Designing a minibinder for a Tc1-like transposase DDE domain protein

The target was a bacterial Tc1-like transposase DDE domain-containing protein, possibly just one domain of it. Its binding site combined strands, neighboring helices and a proline-bearing loop.

Target sequence: MIGRRKRFFNKALARLIFIDETSTNTKLTKRTGWAPKGERFRTHAPFGKWQTQTFIAGLRCHGLVAPWIVNAPMNGAIFEHYIETQLAPQLSPGDIVILDNVGFHKNERAAQLVRQRGAWLLFLPPYSPDLNPIEMAYSKLKARLRKKAARTFDALCQALGHICHLFEPVECRNFFKAAGYEAN

The binder had 67 residues, forming two helices joined by a loop.

Starting sequence: SRARRERIERLIAQIDQSVAAVNAKFGKYAELGPGMSRELLRRIERDWIRKLFAIIEQIEALDEAAQ

Modelled complex:
């Protein structure tokens, strides 16, 4: 009884994927005539000295998954494209994708894409950012990113790629535990 | 085999209906504003996740029995 309950909770945590976005405002220098080719997402930010970049990823109990950066503010179309091209291909039957309850996350096609992989899209309760463990991951990510001082979009992408690999399984489980999700 | 698949399909439909209901309920709670008890919301979310995983475990057990 205890052993079976323990195995169930361990499997249950591995099914959870918390998605959130975070943004940066970066003054990009103009070596960006070499804007990345073959990006899974295409966005334009051809003008302005200060630009908003949106970073979106999932947090599993063992690591950060499906990381993606876009040189634009987030919207529903961009979110749908992220789900279709980055997250859904990595889903397994029984996975549960958890999102903040905000307007552009309420996307029927995104929910269908998740469901087609045998997974479900679930919203967090409103006004509950402390129930989303990815917030702690983003706090660490932003601290590390400030130390990198990236000045081009390419340098920003490279820095984020390195930082995403710095999240160890024990640390991610600790983020889950701090948000109230832990195996018993 | 056919009976097993039909039971799995009913369990999946149960999850689909429950997800839709919970997502709609949290939408209603958002309209009530931040005055809702945080502890109550947290319990509803945890109870829902436990129920969801219990149904998923039943589906997995039925799949394993077919092996």
């Amino acid at each position: 009884m205890i052993g079976r309950r323990k195995r169930f909770f361990n499997k249950a945590l591995a099914r959870l994927i918390f998605i959130d976005e975070t943004s940066t405002n970066t003054k990009l220098t103009k070596r960006t005539g070499w804007a990345p080719k073959g990006e899974r997402f295409r966005t334009h930010a051809p003008f302005g000295k200060w630009q908003t970049q949106t970073f979106i990823a999932g947090l599993r109990c063992h690591g950060l998954v499906a990381p993606w950066i876009v040189n634009a503010p987030m919207n529903g179309a961009i979110f749908e494209h992220y789900i279709e091209t980055q997250l859904a291909p990595q889903l397994s039957p029984g996975d549960i994708v958890i999102l903040d309850n905000v307007g552009f996350h309420k996307n029927e096609r995104a929910a269908q894409l998740v469901r087609q992989r045998g997974a479900w899209l679930l919203f967090l309760p409103p006004y509950s950012p402390d129930l989303n463990p990815i917030e702690m991951a983003y706090s660490k990510l932003k601290a590390r990113l400030r130390k990198k001082a990236a000045r081009t979009f390419d340098a920003l992408c490279q820095a984020l790629g390195h930082i995403c690999h710095l999240f160890e399984p024990v640390e991610c489980r600790n983020f889950f535990k701090a948000a109230g999700y832990e195996a018993n | 085999s056919r009976a097993r698949r039909e039971r799995i399909e009913r369990l999946i439909a149960q999850i689909d209906q429950s997800v839709a209901a919970v997502n709609a309920k949290f939408g209603k709670y958002a309209e009530l504003g931040p005055g809702m008890s945080r502890e109550l919301l947290r319990r509803i979310e945890r109870d829902w996740i436990r129920k969801l995983f219990a149904i998923i475990e039943q589906i997995e057990a039925l799949d394993e029995a077919a092996q």

All structures and binding effects described here were computed, and none was measured. Each round made substitutions in the best binder so far, the incumbent, and these were carried forward only if the variant came out ahead.

1. Phe26 to Tyr, with Leu41 to Phe, came out behind in the prediction. Tyr26, in helix 1, added a hydrogen bond to the backbone of target Phe123, while Phe41, in helix 2, met target Pro125 as leucine had. However, binder Tyr29 and Ala30 lost contacts with target Pro126 and Tyr127, respectively, perhaps outweighing the new bond.

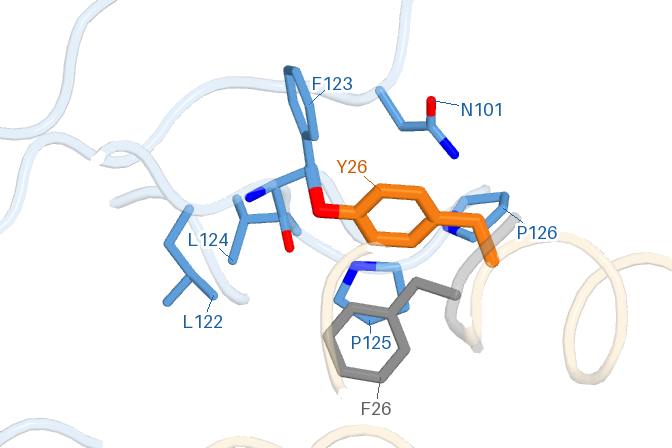
Phe26 to Tyr is shown near target Phe123 and Pro125, with the old side chain gray, the new one orange and target residues blue. In every panel, a dashed line is a polar contact in that particular model; the text goes by what most predictions agree on, which may be fewer bonds.

2. Leu41 to Phe, now with Arg50 to Val, was predicted to be deleterious. Phe41 again rested against target Pro125, and Val50 gained a contact with target Phe9, so the contacts did not explain the setback. Suspicion fell on the bulkier Phe41, common to both rounds but never tested alone.

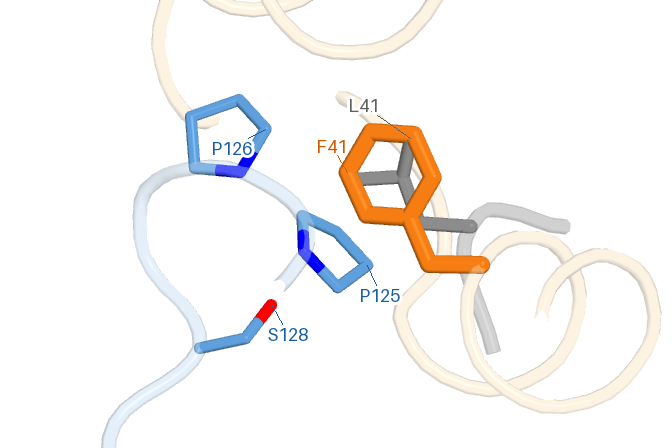
Leu41 to Phe is shown beside target Pro125, Pro126 and Ser128.

3. Val22 to Met and Asp63 to Glu came out ahead in the prediction, giving a new incumbent. Neither new side chain touched the target steadily, but binder Val19 and Leu52 now reached target Leu122, and binder Phe26 reached target Phe123. The benefit may have been indirect, through neighbors settling more closely.

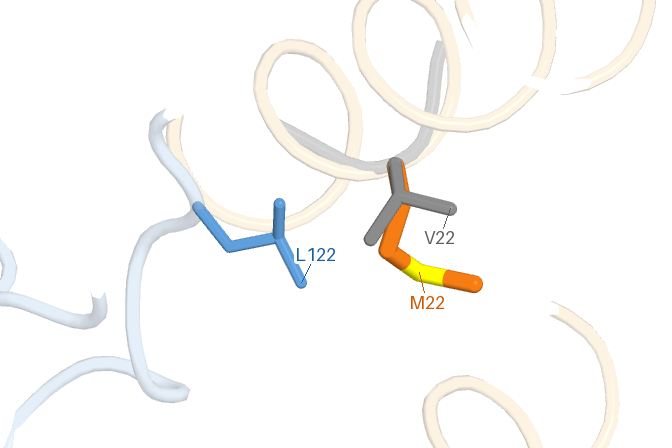
Val22 to Met is shown with target Leu122.

4. Gly27 to Ala with Ile56 to Ala was computed to be strongly unfavorable. In helix 2, Ile56 had lain against target Arg15, Ile96 and Trp120, whereas alanine only grazed target Phe8. Position 27 remained marginal. Lost hydrophobic packing was a plausible cause, though the substitutions were not separated.

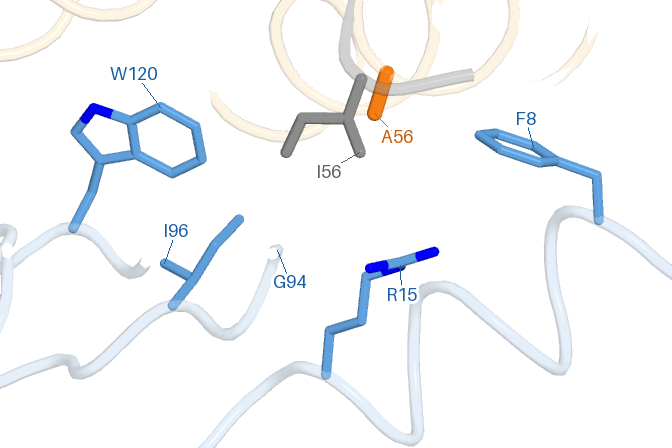
Ile56 to Ala is shown among target Phe8, Arg15, Ile96 and Trp120.

5. Phe26 to Leu and Arg46 to Glu were expected to reduce affinity. Leu26 kept the ring's packing partners but lost a backbone hydrogen bond to target Asn101. Glu46 reached target Phe9, yet binder Val19, Trp48 and Leu52 all parted from target Leu122, suggesting a looser hydrophobic center.

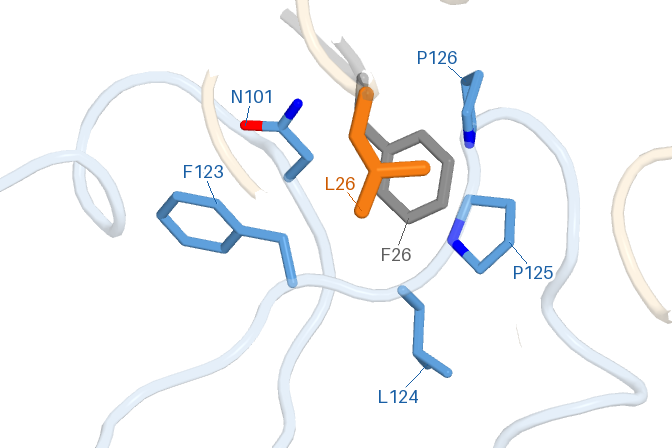
Phe26 to Leu is shown near target Asn101, Phe123, Leu124 and Pro125.

6. Glu45 to Lys, with Ile56 to Ala, came out far ahead in the prediction and became the incumbent. Glu45, in helix 2, had touched target Pro125; lysine instead lay along target Ser128 and Leu131 and formed a salt bridge with target Asp130. The binder shifted, bringing its Ala56 to target Ala12, its Met22 to target Leu122 and its Met36 to target Tyr127, while its Phe26 lost some contacts. Because Ala56 had also appeared in the unfavorable round 4, the complementary charge seemed the likelier driver.

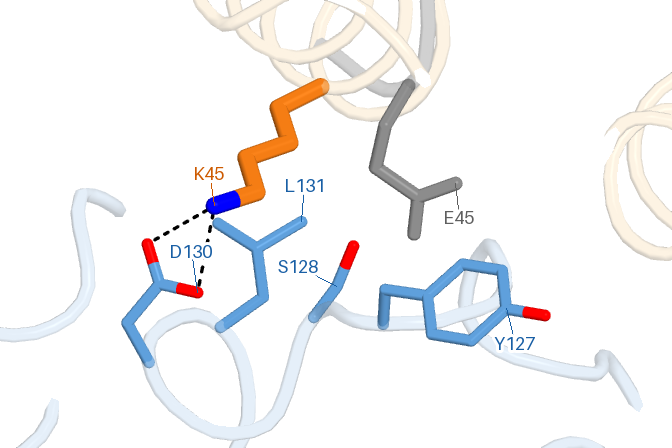
Glu45 to Lys is shown near target Ser128, Asp130 and Leu131, with the old binder laid onto the new pose.

7. Asp16 to Trp with Pro34 to Ile was predicted to be neutral. In helix 1, Asp16 had made a salt bridge to target Arg115 and a hydrogen bond to target Trp120. Tryptophan leaned against both instead, perhaps compensating with its broad surface. In the binder's loop, Ile34 only brushed target Tyr127, where proline had nestled.

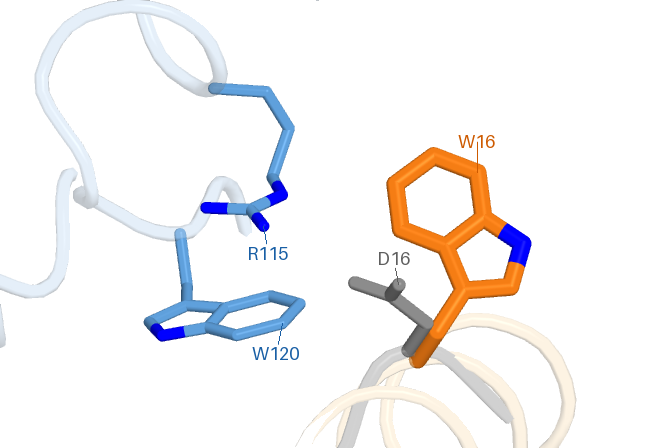
Asp16 to Trp is shown with target Arg115 and Trp120.

8. Met22 to Leu and Trp48 to Ile were computed to be unfavorable. Leu22 preserved the contact with target Leu122. Trp48, in helix 2, had spanned target Ile98, Phe123, Leu124, Pro125 and Tyr181 and hydrogen-bonded to the backbone of that phenylalanine. Isoleucine, smaller and without a side-chain donor, retained only target Pro125, which probably explained the decline.

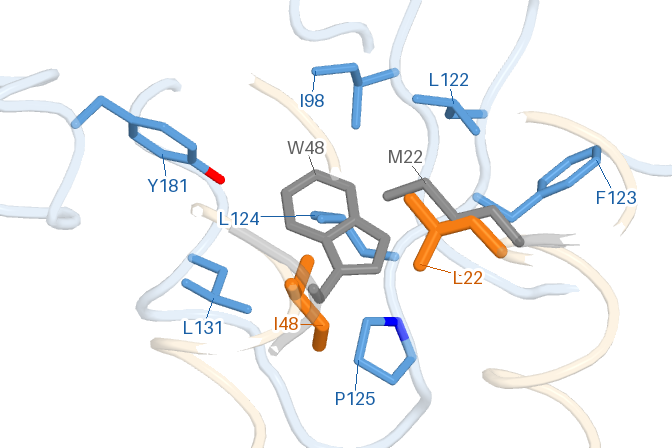
Trp48 to Ile and Met22 to Leu are shown around target Ile98, Leu122, Phe123 and Pro125.

9. Phe26 to Leu, this time with Leu52 to Ala, came out level in the prediction. Ala52 largely gave up a hydrophobic patch of target Leu16, Ile96, Ile98 and Tyr181. Gains elsewhere may have offset this: Leu26 added target Phe123 and Leu124, and binder Ile49 and Phe53 reached target Tyr181.

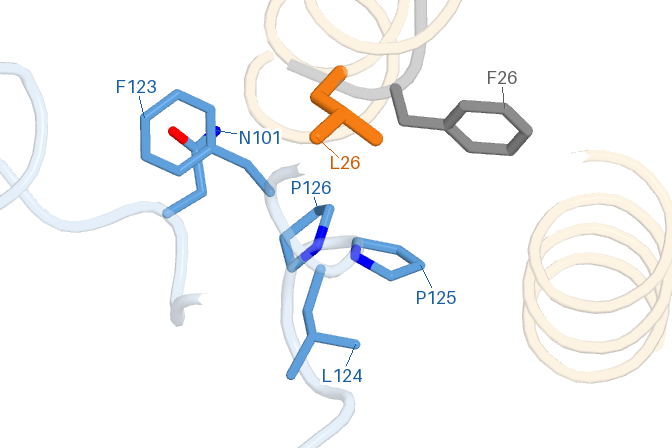
Phe26 to Leu is shown beside target Phe123, Leu124 and Pro125.

10. Ile12 to Asn and Ile59 to Gln were expected to leave affinity about unchanged. Asn12 gained a hydrogen bond to target Arg115. Gln59 gave up isoleucine's packing with target Ile96 and Trp120 but hydrogen-bonded to target Arg15 and the backbone of target Gly94. Polar gains apparently balanced nonpolar losses.

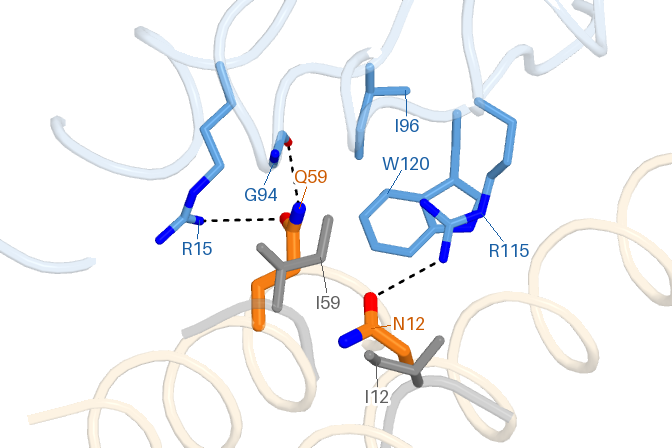
Ile59 to Gln and Ile12 to Asn are shown with target Arg15, Gly94 and Arg115.

11. Asn23 to Gln with Ala66 to Lys was computed to be neutral. Asn23, in helix 1, had hydrogen-bonded to the target backbone at Leu121 and Phe123; the longer amide kept the latter bond and the surrounding packing, which seemed to suffice. Lys66, near the binder's end, scarcely reached target Pro93.

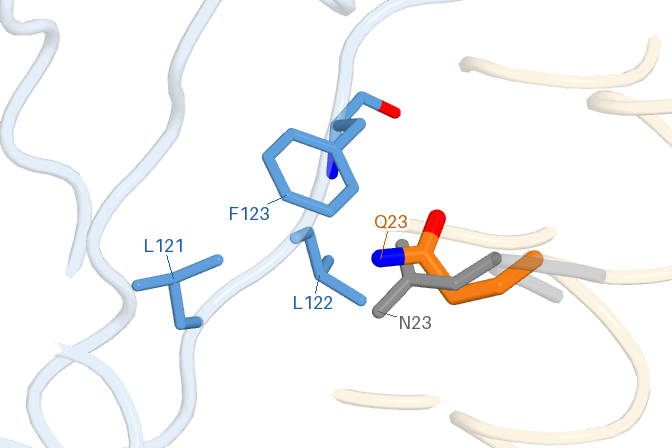
Asn23 to Gln is shown along target Leu121, Leu122 and Phe123.

12. Met22 to Thr with Ala56 to Ile fell far behind in the prediction. Ile56 added a contact with target Ile96, but position 22 moved from target Leu122 to target Pro126. Binder Ile15 and Asp16 surrendered target Trp120 to residues earlier in the chain, suggesting that helix 1 had slid out of register.

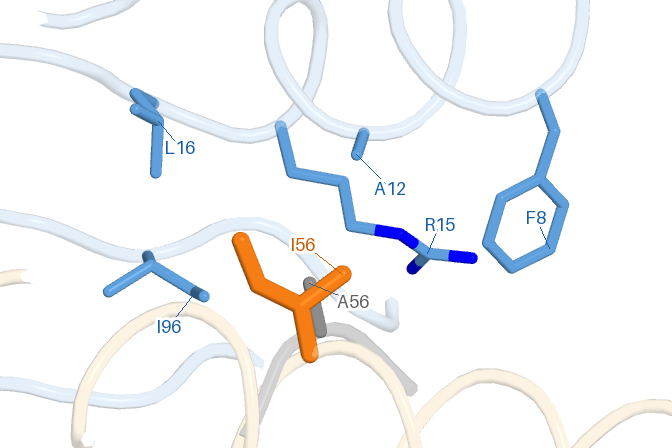
Ala56 to Ile is shown near target Ala12 and Ile96.

13. Gly33 to Asp, again with Ala56 to Ile, was predicted to be neutral. Asp33 made no lasting contact, and Ile56 once more added target Ile96 to its contact with target Ala12. Isoleucine thus appeared tolerable here, pointing to the small, polar Thr22 as the likelier problem in round 12.

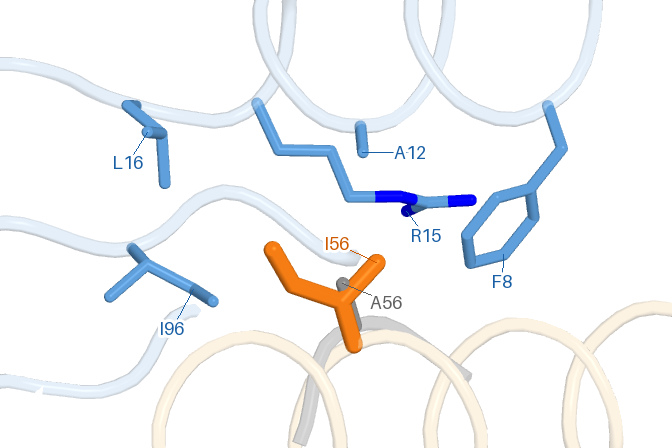
Ala56 to Ile is shown among target Ala12, Arg15, Leu16 and Ile96.

14. Gly33 to Phe and Pro34 to Trp were expected to reduce affinity sharply. Phe33 found no steady partner and Trp34 kept proline's contact with target Tyr127, but binder Met36 lost its own. Glycine and proline often shape turns, so replacing both with bulky rings may have distorted the loop.

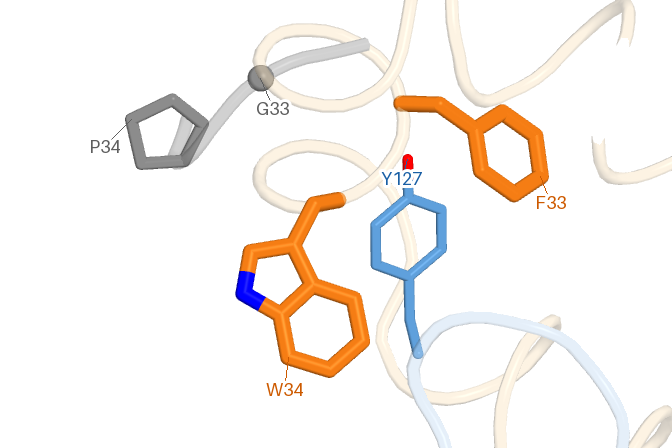
Pro34 to Trp and Gly33 to Phe are shown near target Tyr127, with the old binder laid onto the new pose.

15. Tyr29 to Phe and Glu60 to Tyr tied with the incumbent in the prediction. Phe29 still met target Pro126, so the hydroxyl seemed dispensable. Tyr60 traded a salt bridge with target Lys11 for wider packing and hydrogen bonds to the target backbone at Phe8 and Ala12, apparently an even exchange.

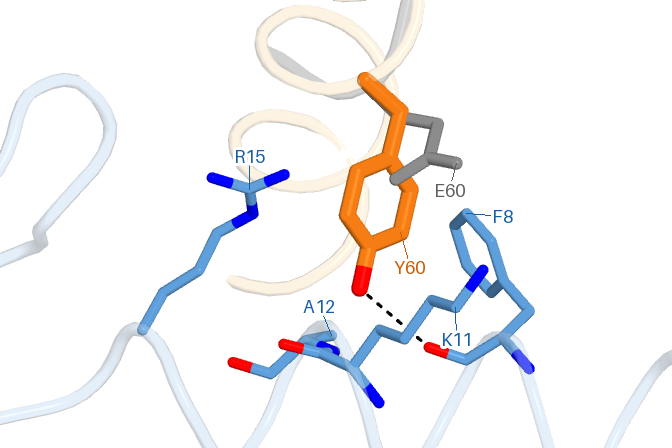
Glu60 to Tyr is shown with target Phe8, Lys11, Ala12 and Arg15.

16. Ile15 to Phe with Val19 to Ile was predicted to be severely deleterious. Both original helix 1 residues had rested against target Trp120, and Val19 also against target Leu122. The variant could not be placed reliably on the target, so crowding by the larger side chains remained a conjecture.

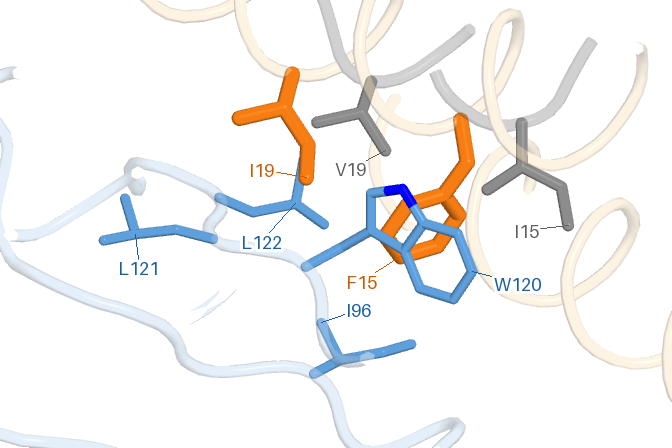
Val19 to Ile and Ile15 to Phe are shown near target Trp120 and Leu122, with the variant laid onto the earlier design's pose.

17. Asp16 to Asn with Ile49 to Leu was computed to be unfavorable. Leu49 kept target Leu131 and added target Tyr181, but the pose shifted. Position 16 left target Arg115 and Trp120 to bond with the target backbone at Leu121 and Phe123, and binder Ile15 and Val19 also lost that tryptophan. Removing the charge without adding bulk may have let helix 1 slip.

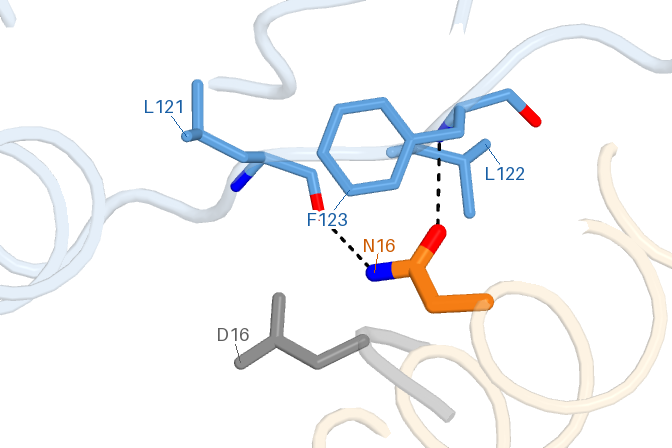
Asp16 to Asn is shown near target Leu121, Leu122 and Phe123, with the old binder laid onto the new pose.

The best design overall came from round 6 and finished far ahead of the start in the prediction, with a confidently modelled interface. It carried Val22 to Met, Glu45 to Lys, Ile56 to Ala and Asp63 to Glu.

Final sequence: SRARRERIERLIAQIDQSVAAMNAKFGKYAELGPGMSRELLRRIKRDWIRKLFAIAEQIEALEEAAQ

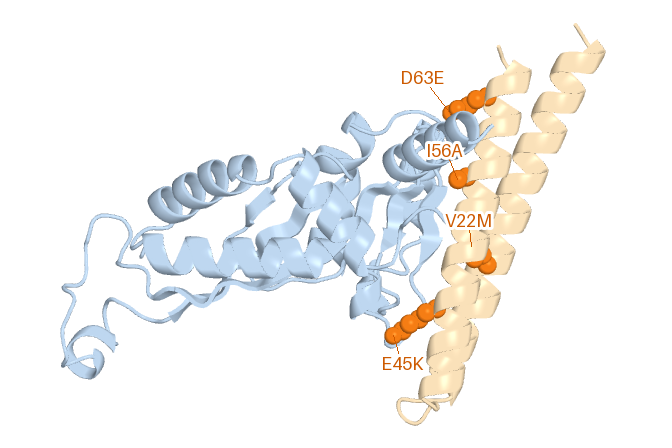
The final complex is shown with the target pale blue, the binder pale orange and side chains that differ from the start as orange spheres.

In helix 1, the predictions favored modest aliphatic side chains at positions 15 and 19 against target Trp120, a hydrophobic residue such as methionine at 22 beside target Leu122, and an amide at 23 to bond with the target backbone. Beside target Arg115, position 16 accepted a charged aspartate or a broad tryptophan. In helix 2, they favored lysine at 45 facing target Asp130 and tryptophan at 48 across the hydrophobic center. Binder Glu60 and Glu63 met the target's basic helix surface, though position 60, like 52, 56 and 59, tolerated change.

Since substitutions always came in pairs, the cautions were inferences. The predictions argued against enlarging positions 15 and 19 together, putting asparagine at 16, threonine at 22 or phenylalanine at 41, shrinking Trp48, and filling the binder's glycine-proline loop with aromatic rings.